# Shaping a minibinder to a bacterial HPt domain

The surface this binder covered on its target, a bacterial HPt domain-containing protein, was mostly helical. It combined a hydrophobic patch of leucine, valine, isoleucine and phenylalanine with a glycine-rich stretch, and had charged residues around the rim.

Target sequence: MSNLAACDYSEAMQRVGGDFALLSQVLVIFLDEMPKMKVAIRKNAEEGNSRLLWNESHKMKGAAGHFGGAELVHILEQIEACAKKDDFPAVIGLLTSLTQAVERFKACVSQWQNTPGNTVIV

Starting binder, 81 residues: SSEEILRSLERYLEREEDRIEDMVRRKEEGEEDEEGEGLEEEEGELYQFLRLIFKLLRRYSKIEDSFLKRQFDLLERLFDQ

Modelled complex:
């Protein structure tokens, strides 16, 4: 249960067909977007905008899934469920967990630059 | 290099071409109500990843390849409102 991956290099590479150059560039885009997504989630929870809250959480969850971010996916699934119930205080209570998961994701994917894409087994 | 990334984008978009075209067709036919029911499907994950791909493509000021130009048009139809 506590063994959710912060990221998964093999899974992420599989989804881009083994193309590390592409993976790396798309990851930079996602990392730049994450702060905006977190702000939007907080804002919509504070304002009680359940549809927008769910949409932003779902967007972040879908993107995180492509990088093997199972921990992020799990937290965002909890936020989605709370949004469907209009339980905005519960979402606010999850924001610390979301922030911690984001930091672990960032630390995890930062190691991918030390994994050369030229590991050839011939 | 920019050429390497554009080639990577071409290969990726070739793999996903049929799914992207289907997404655009479904969006433009507009027959589903706005319940947004596709948000929970596996295509929901691809849809969100394609949003990142679109943002990456937009960083290139000139795309000369005809296939990439077509893919860029499809992505604009998906994500620009």

The binder's second helix lay across this surface, with Phe49, Leu52 and Leu56 on the hydrophobic patch, while its first helix covered the area around the target's Asp19 and Leu22. Every structure and binding effect described here was computed, and none was measured in a laboratory.

1. Predicted binding fell sharply after L56N. The binder's Leu56, on the second helix, had packed against the target's Gln25 and Ile29. With asparagine there, the complex could not be modelled with confidence, so its new contacts were unknown. A shorter, polar side chain was probably a poor partner for the hydrophobic Ile29.

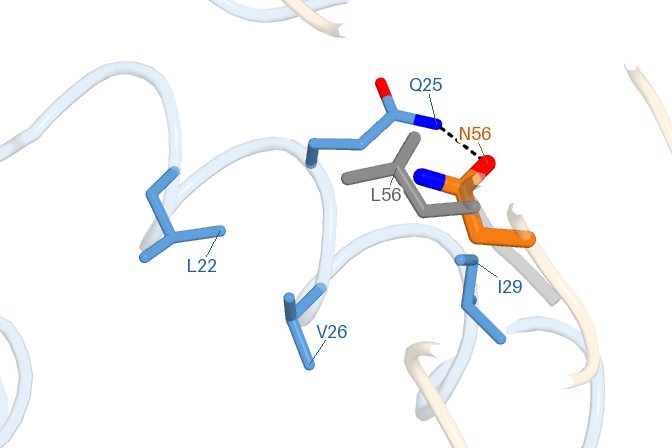
L56N beside the target's Leu22, Gln25, Val26 and Ile29, with the old side chain in gray, the new one in orange and target residues in blue. Throughout, dashed lines are the polar contacts of just the one model drawn; the discussion ignores those that don't recur across predictions.

2. G44S amounted to a predicted improvement. The binder's Gly44 had made no steady contact, whereas serine's hydroxyl formed a hydrogen bond to the target's His58, a plausible source of the gain. Nearby, the binder's Phe49 took over from Leu52 in touching the target's Phe67. This mutant became the best design so far.

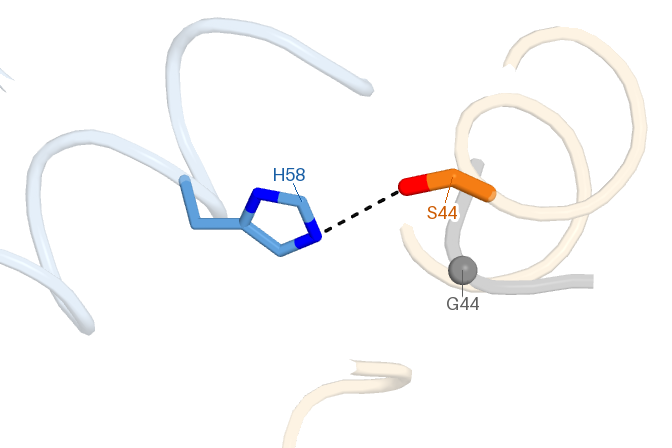
G44S and the target's His58.

3. Compared with the best design so far, E45D was computed to be negative for binding. In that design, the binder's Glu45 formed a salt bridge with the target's Arg15 and lay against its Gly62 and Gly65. Aspartate, one carbon shorter, kept the salt bridge but lost both glycines. Glycine leaves a helix surface open to close packing, so reach seemed to matter here beyond charge.

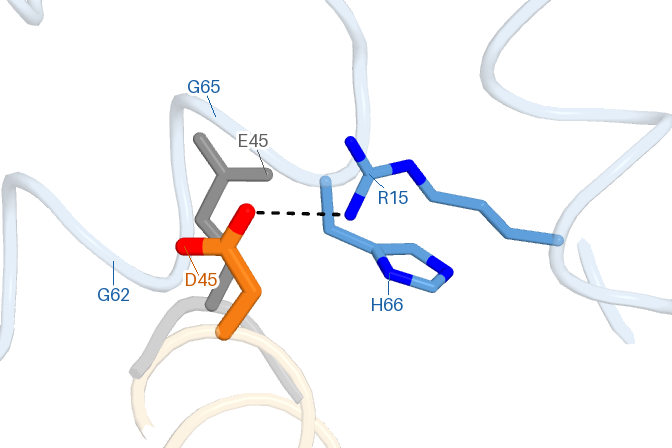
E45D with the target's Arg15, Gly62, Gly65 and His66.

4. E41D with Q48R left a large predicted advantage to the best design so far. The binder's Asp41 no longer sat near the like charge of the target's Glu77. Gln48 had packed on the target's Lys59 and Gly62; arginine kept Gly62 and hydrogen-bonded to His58. Meanwhile the binder's Ser44 lost its own bond to that histidine, and Glu45 left both glycines. Arginine may have displaced its neighbours, though the two substitutions were not tested separately.

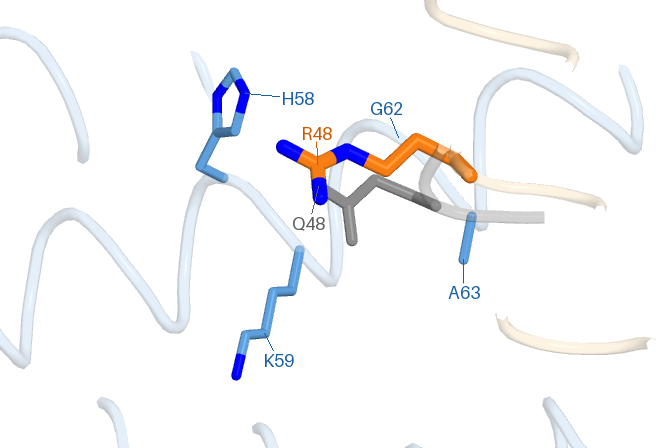
Q48R with the target's His58, Lys59, Gly62 and Ala63.

5. The mutant carrying E45K and L52W was predicted to lower affinity greatly. Lysine at binder position 45 gave up the salt bridge and glycine contacts, resting instead on the target's similarly charged Arg15. Tryptophan kept Leu52's contacts with the target's Val26 and Phe30 and added Ala63, His66 and Phe67, but the binder's Gln48 came off Gly62. Charge repulsion, crowding or both could have been responsible.

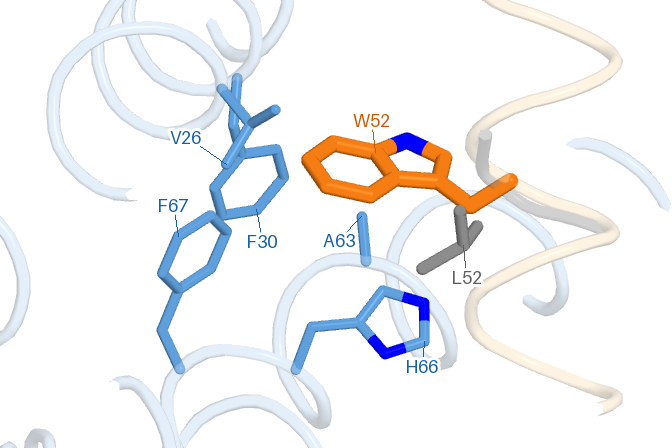
L52W among the target's Val26, Phe30, Ala63, His66 and Phe67, with the old binder laid onto the new pose.

6. Introducing Y60L brought no real shift in predicted binding. Neither tyrosine nor leucine at this binder loop position touched the target steadily, which likely explained the tolerance. The substitution was not kept.

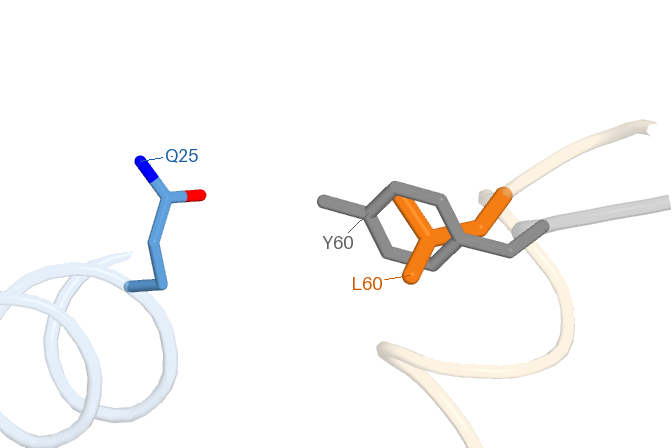
Y60L near the target's Gln25.

7. After Q48L, modelled binding was much reduced. Leucine retained Gln48's packing on the target's Lys59 and Gly62 and added His58, while the binder's Glu45 slipped off Gly62 and gained a backbone hydrogen bond with His66. These contacts did not readily explain so large a drop. A branched, nonpolar side chain may have suited this partly polar site less well than glutamine.

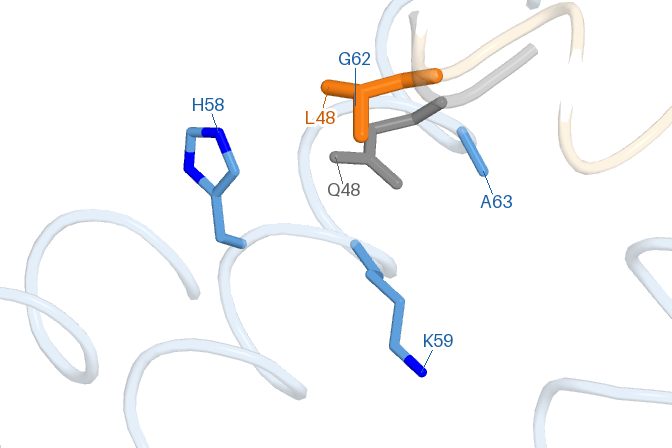
Q48L with the target's His58, Lys59, Gly62 and Ala63.

8. Together, R15Y and E45W made a neutral change in the predictions. The binder's Arg15, on the first helix, had hydrogen-bonded to the backbone of the target's own Arg15, and tyrosine made no steady contact. Tryptophan at 45 lost the salt bridge but packed on the target's Arg15, Gly62, Gly65 and Val73. A large ring evidently fitted there, although gains and losses may have cancelled. Neither substitution was retained.

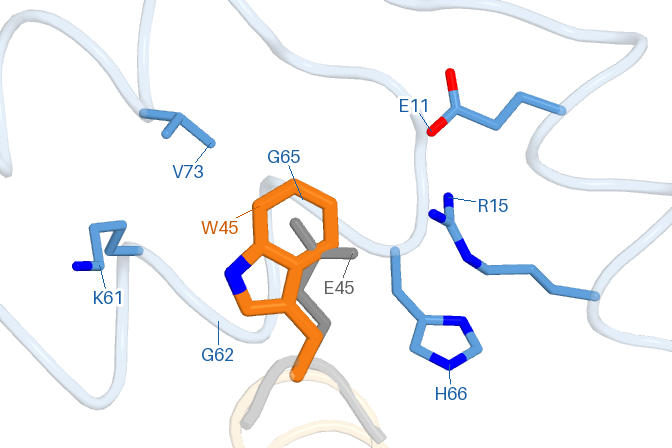
E45W with the target's Glu11, Arg15, Lys61, Gly62, Gly65, His66 and Val73.

9. Set against the best design so far, L9V with Q48T was negative for computed binding. The binder's Leu9 had packed on the target's Leu22, which the shorter valine only grazed. Threonine at 48 hydrogen-bonded to the backbone of the target's Gly62 but lost Lys59, and the binder's Glu45 again left Gly62. Either shortening could have loosened the fit, despite new salt bridges at the rim.

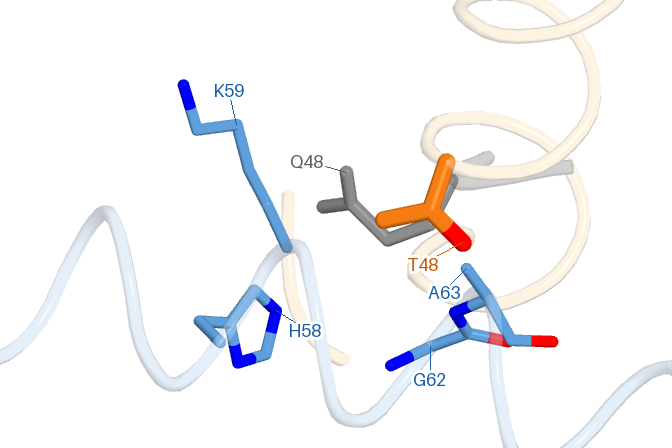
Q48T with the target's His58, Lys59, Gly62 and Ala63.

10. For L56R, the predicted advantage went to the best design so far by a wide margin. Arginine still packed on the target's Ile29 and hydrogen-bonded to Gln25, but the binder's Ile5 and Ile53 lost the target's Ala21 and Leu22, respectively. Taken with L56N, this suggested that the site preferred a nonpolar side chain.

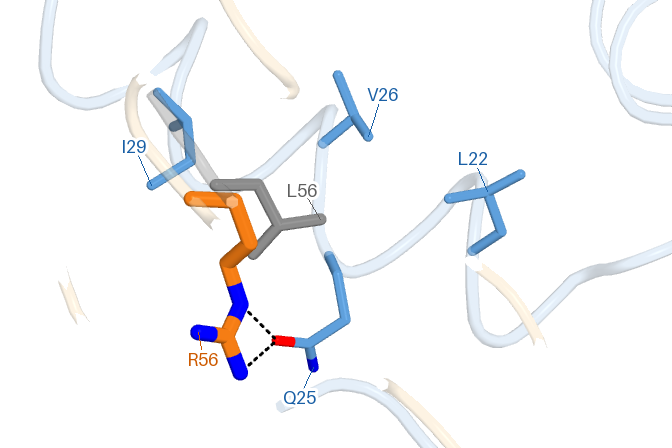
L56R beside the target's Leu22, Gln25, Val26 and Ile29.

11. The R11Q mutant was predicted to preserve affinity. The binder's Arg11 had formed a salt bridge with the target's Asp19, which glutamine hardly reached. That bridge apparently contributed little, as is common for charge pairs exposed to water. Arg11 stayed.

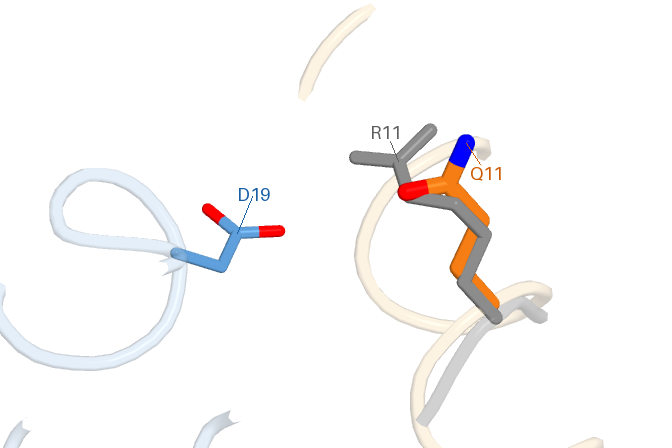
R11Q and the target's Asp19.

12. With R59Q, computed binding held about level. The binder's Arg59, late in the second helix, had rested on the target's Ile29, and glutamine merely brushed it. This edge contact looked dispensable, but with nothing gained, Arg59 remained.

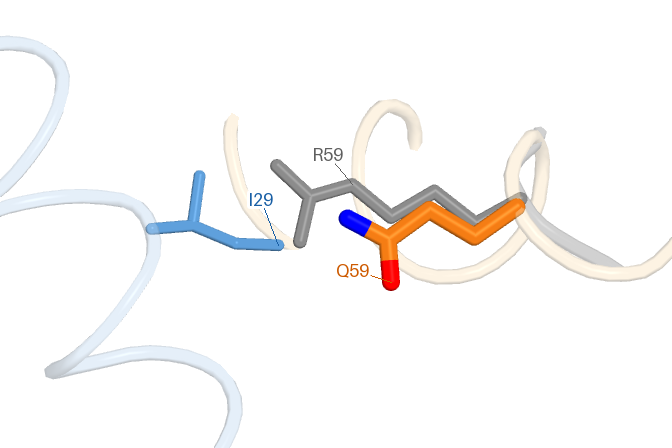
R59Q and the target's Ile29.

13. Predicted binding was reduced after R15K and E45D. Lysine at binder position 15 lost the hydrogen bond to the target's backbone. Asp45 made a backbone hydrogen bond with the target's His66 but had neither the salt bridge nor the glycine contacts. Since E45D had also fared worse alone, it may have been enough to explain the decline.

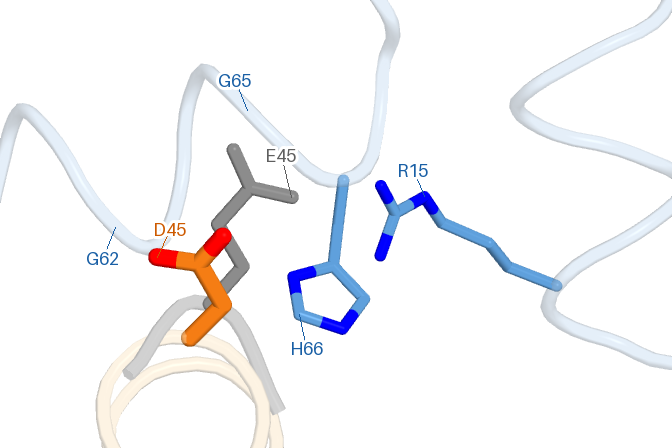
E45D, in the mutant also carrying R15K, with the target's Arg15, Gly62, Gly65 and His66.

14. The pair S8R and E45Y came out as a predicted improvement. The binder's Ser8 had hydrogen-bonded to the target's Asp19; arginine formed a salt bridge with it and also packed on Ala21 and Ile121. Tyr45 gave up its predecessor's salt bridge, left behind a like charge at the target's Glu11, and lay across Arg15, Gly62, Gly65 and His66. A flat ring plausibly suited that open surface, but the credit could not be divided between the substitutions. Both were carried forward in the new best design so far.

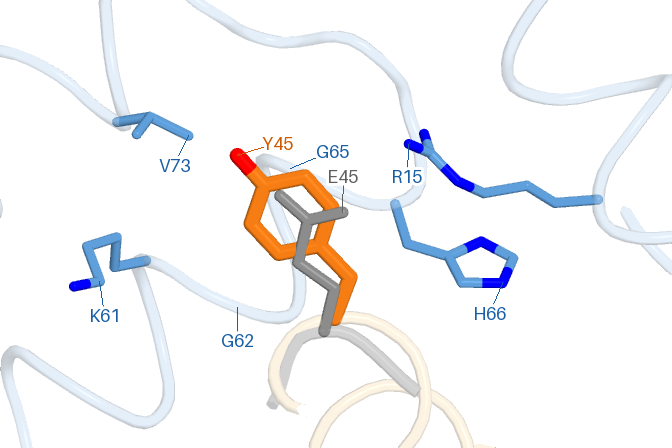
E45Y with the target's Arg15, Lys61, Gly62, Gly65, His66 and Val73.

15. Relative to that design, E3A with K27F was flat for computed binding. Both positions lay on the binder's first helix and had no steady target contact before or after, so their altered chemistry presumably had nothing to act on. Neither was adopted.

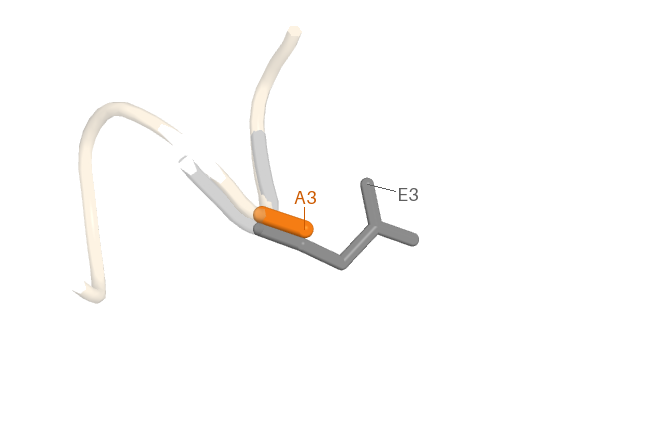
E3A, with no target residue close enough to be drawn.

16. E40D tied with the best design so far in predicted binding. This binder loop position stayed clear of the target with either acid. The binder's Glu35 picked up a contact with the target's Lys59, to no evident benefit, and Glu40 was kept.

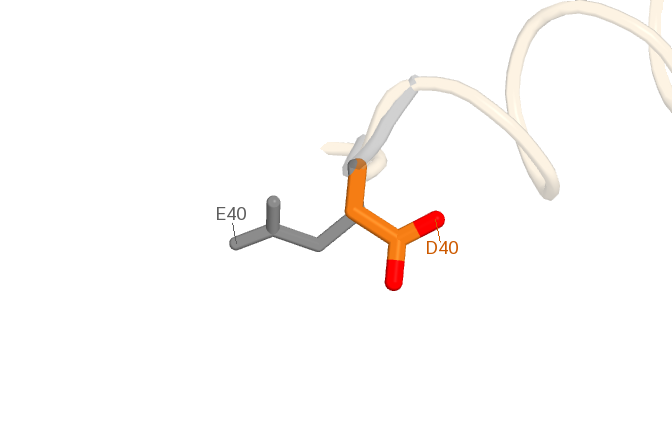
E40D, with no target residue near enough to be shown.

17. The mutant with E35S and L57M was expected to leave affinity about where it was. In the binder's loop, Glu35 had only skimmed the target's Trp54, Asn55 and His58, and serine skimmed these plus Arg51. Position 57 on the second helix had no steady contact with either side chain. Both sites seemed peripheral, and neither substitution was kept.

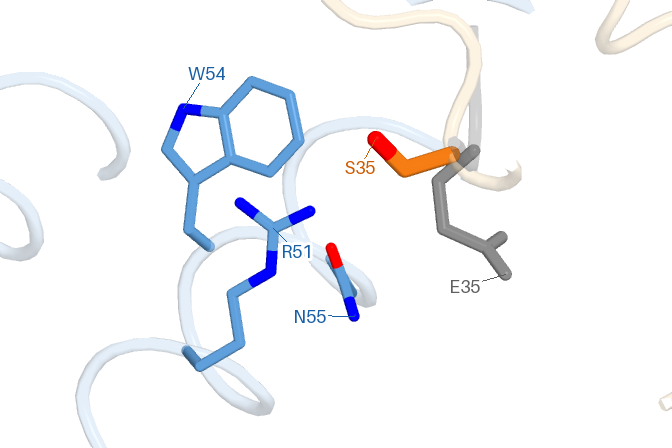
E35S near the target's Arg51, Trp54 and Asn55.

18. Introducing R51D and R59Y produced a decline in predicted binding. The binder's Arg51 had packed on the target's Lys59, and the short aspartate scarcely touched it despite its complementary charge. Tyr59 lost the contact with the target's Ile29, and the binder's Arg8 came off Ile121. The neutral R59Q result hinted that position 51 mattered more, though a cost from tyrosine could not be excluded.

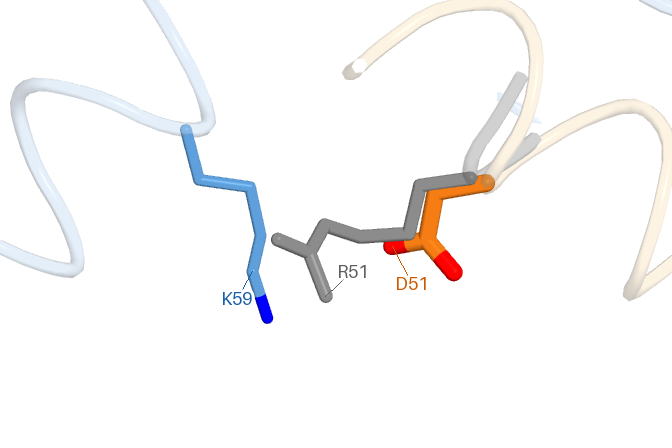
R51D and the target's Lys59.

The best design overall was mutant 14, which carried S8R, G44S and E45Y. It was predicted to bind better than the start, with a confidently modelled interface.

Final binder: SSEEILRRLERYLEREEDRIEDMVRRKEEGEEDEEGEGLEEEESYLYQFLRLIFKLLRRYSKIEDSFLKRQFDLLERLFDQ

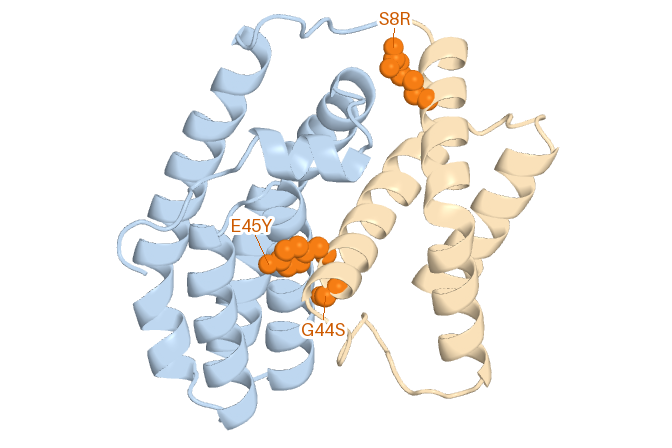
The whole final complex, with the target in pale blue, the binder in pale orange and the side chains that differ from the start as orange spheres.

On this target, the predictions favored a nonpolar core on the binder's second helix: Phe49 on the target's Val16, Val26, His66 and Phe67, Leu52 on Val26 and Phe30, and Leu56 on Ile29. Phe49 was never varied, so its role was inferred from contacts alone. Along the target's glycine-rich stretch, they favored glutamine at binder position 48 and a side chain at 45 long enough to cover Gly62 and Gly65. Serine at 44 helped, although its bond to the target's His58 was not among the final model's steady contacts. On the binder's first helix, Leu9 and Tyr12 covered the target's Leu22, and Arg8 beside Asp19 was favored in combination with Tyr45.

The predictions argued against polar or charged residues at binder position 56, aspartate at 45 and leucine at 48. Arginine or threonine at 48, lysine at 45, tryptophan at 52, valine at 9 and aspartate at 51 were suspect too, though each appeared only in a double mutant. Glutamine at rim position 11 or 59 made little predicted difference, as did substitutions confined to sites with little or no target contact.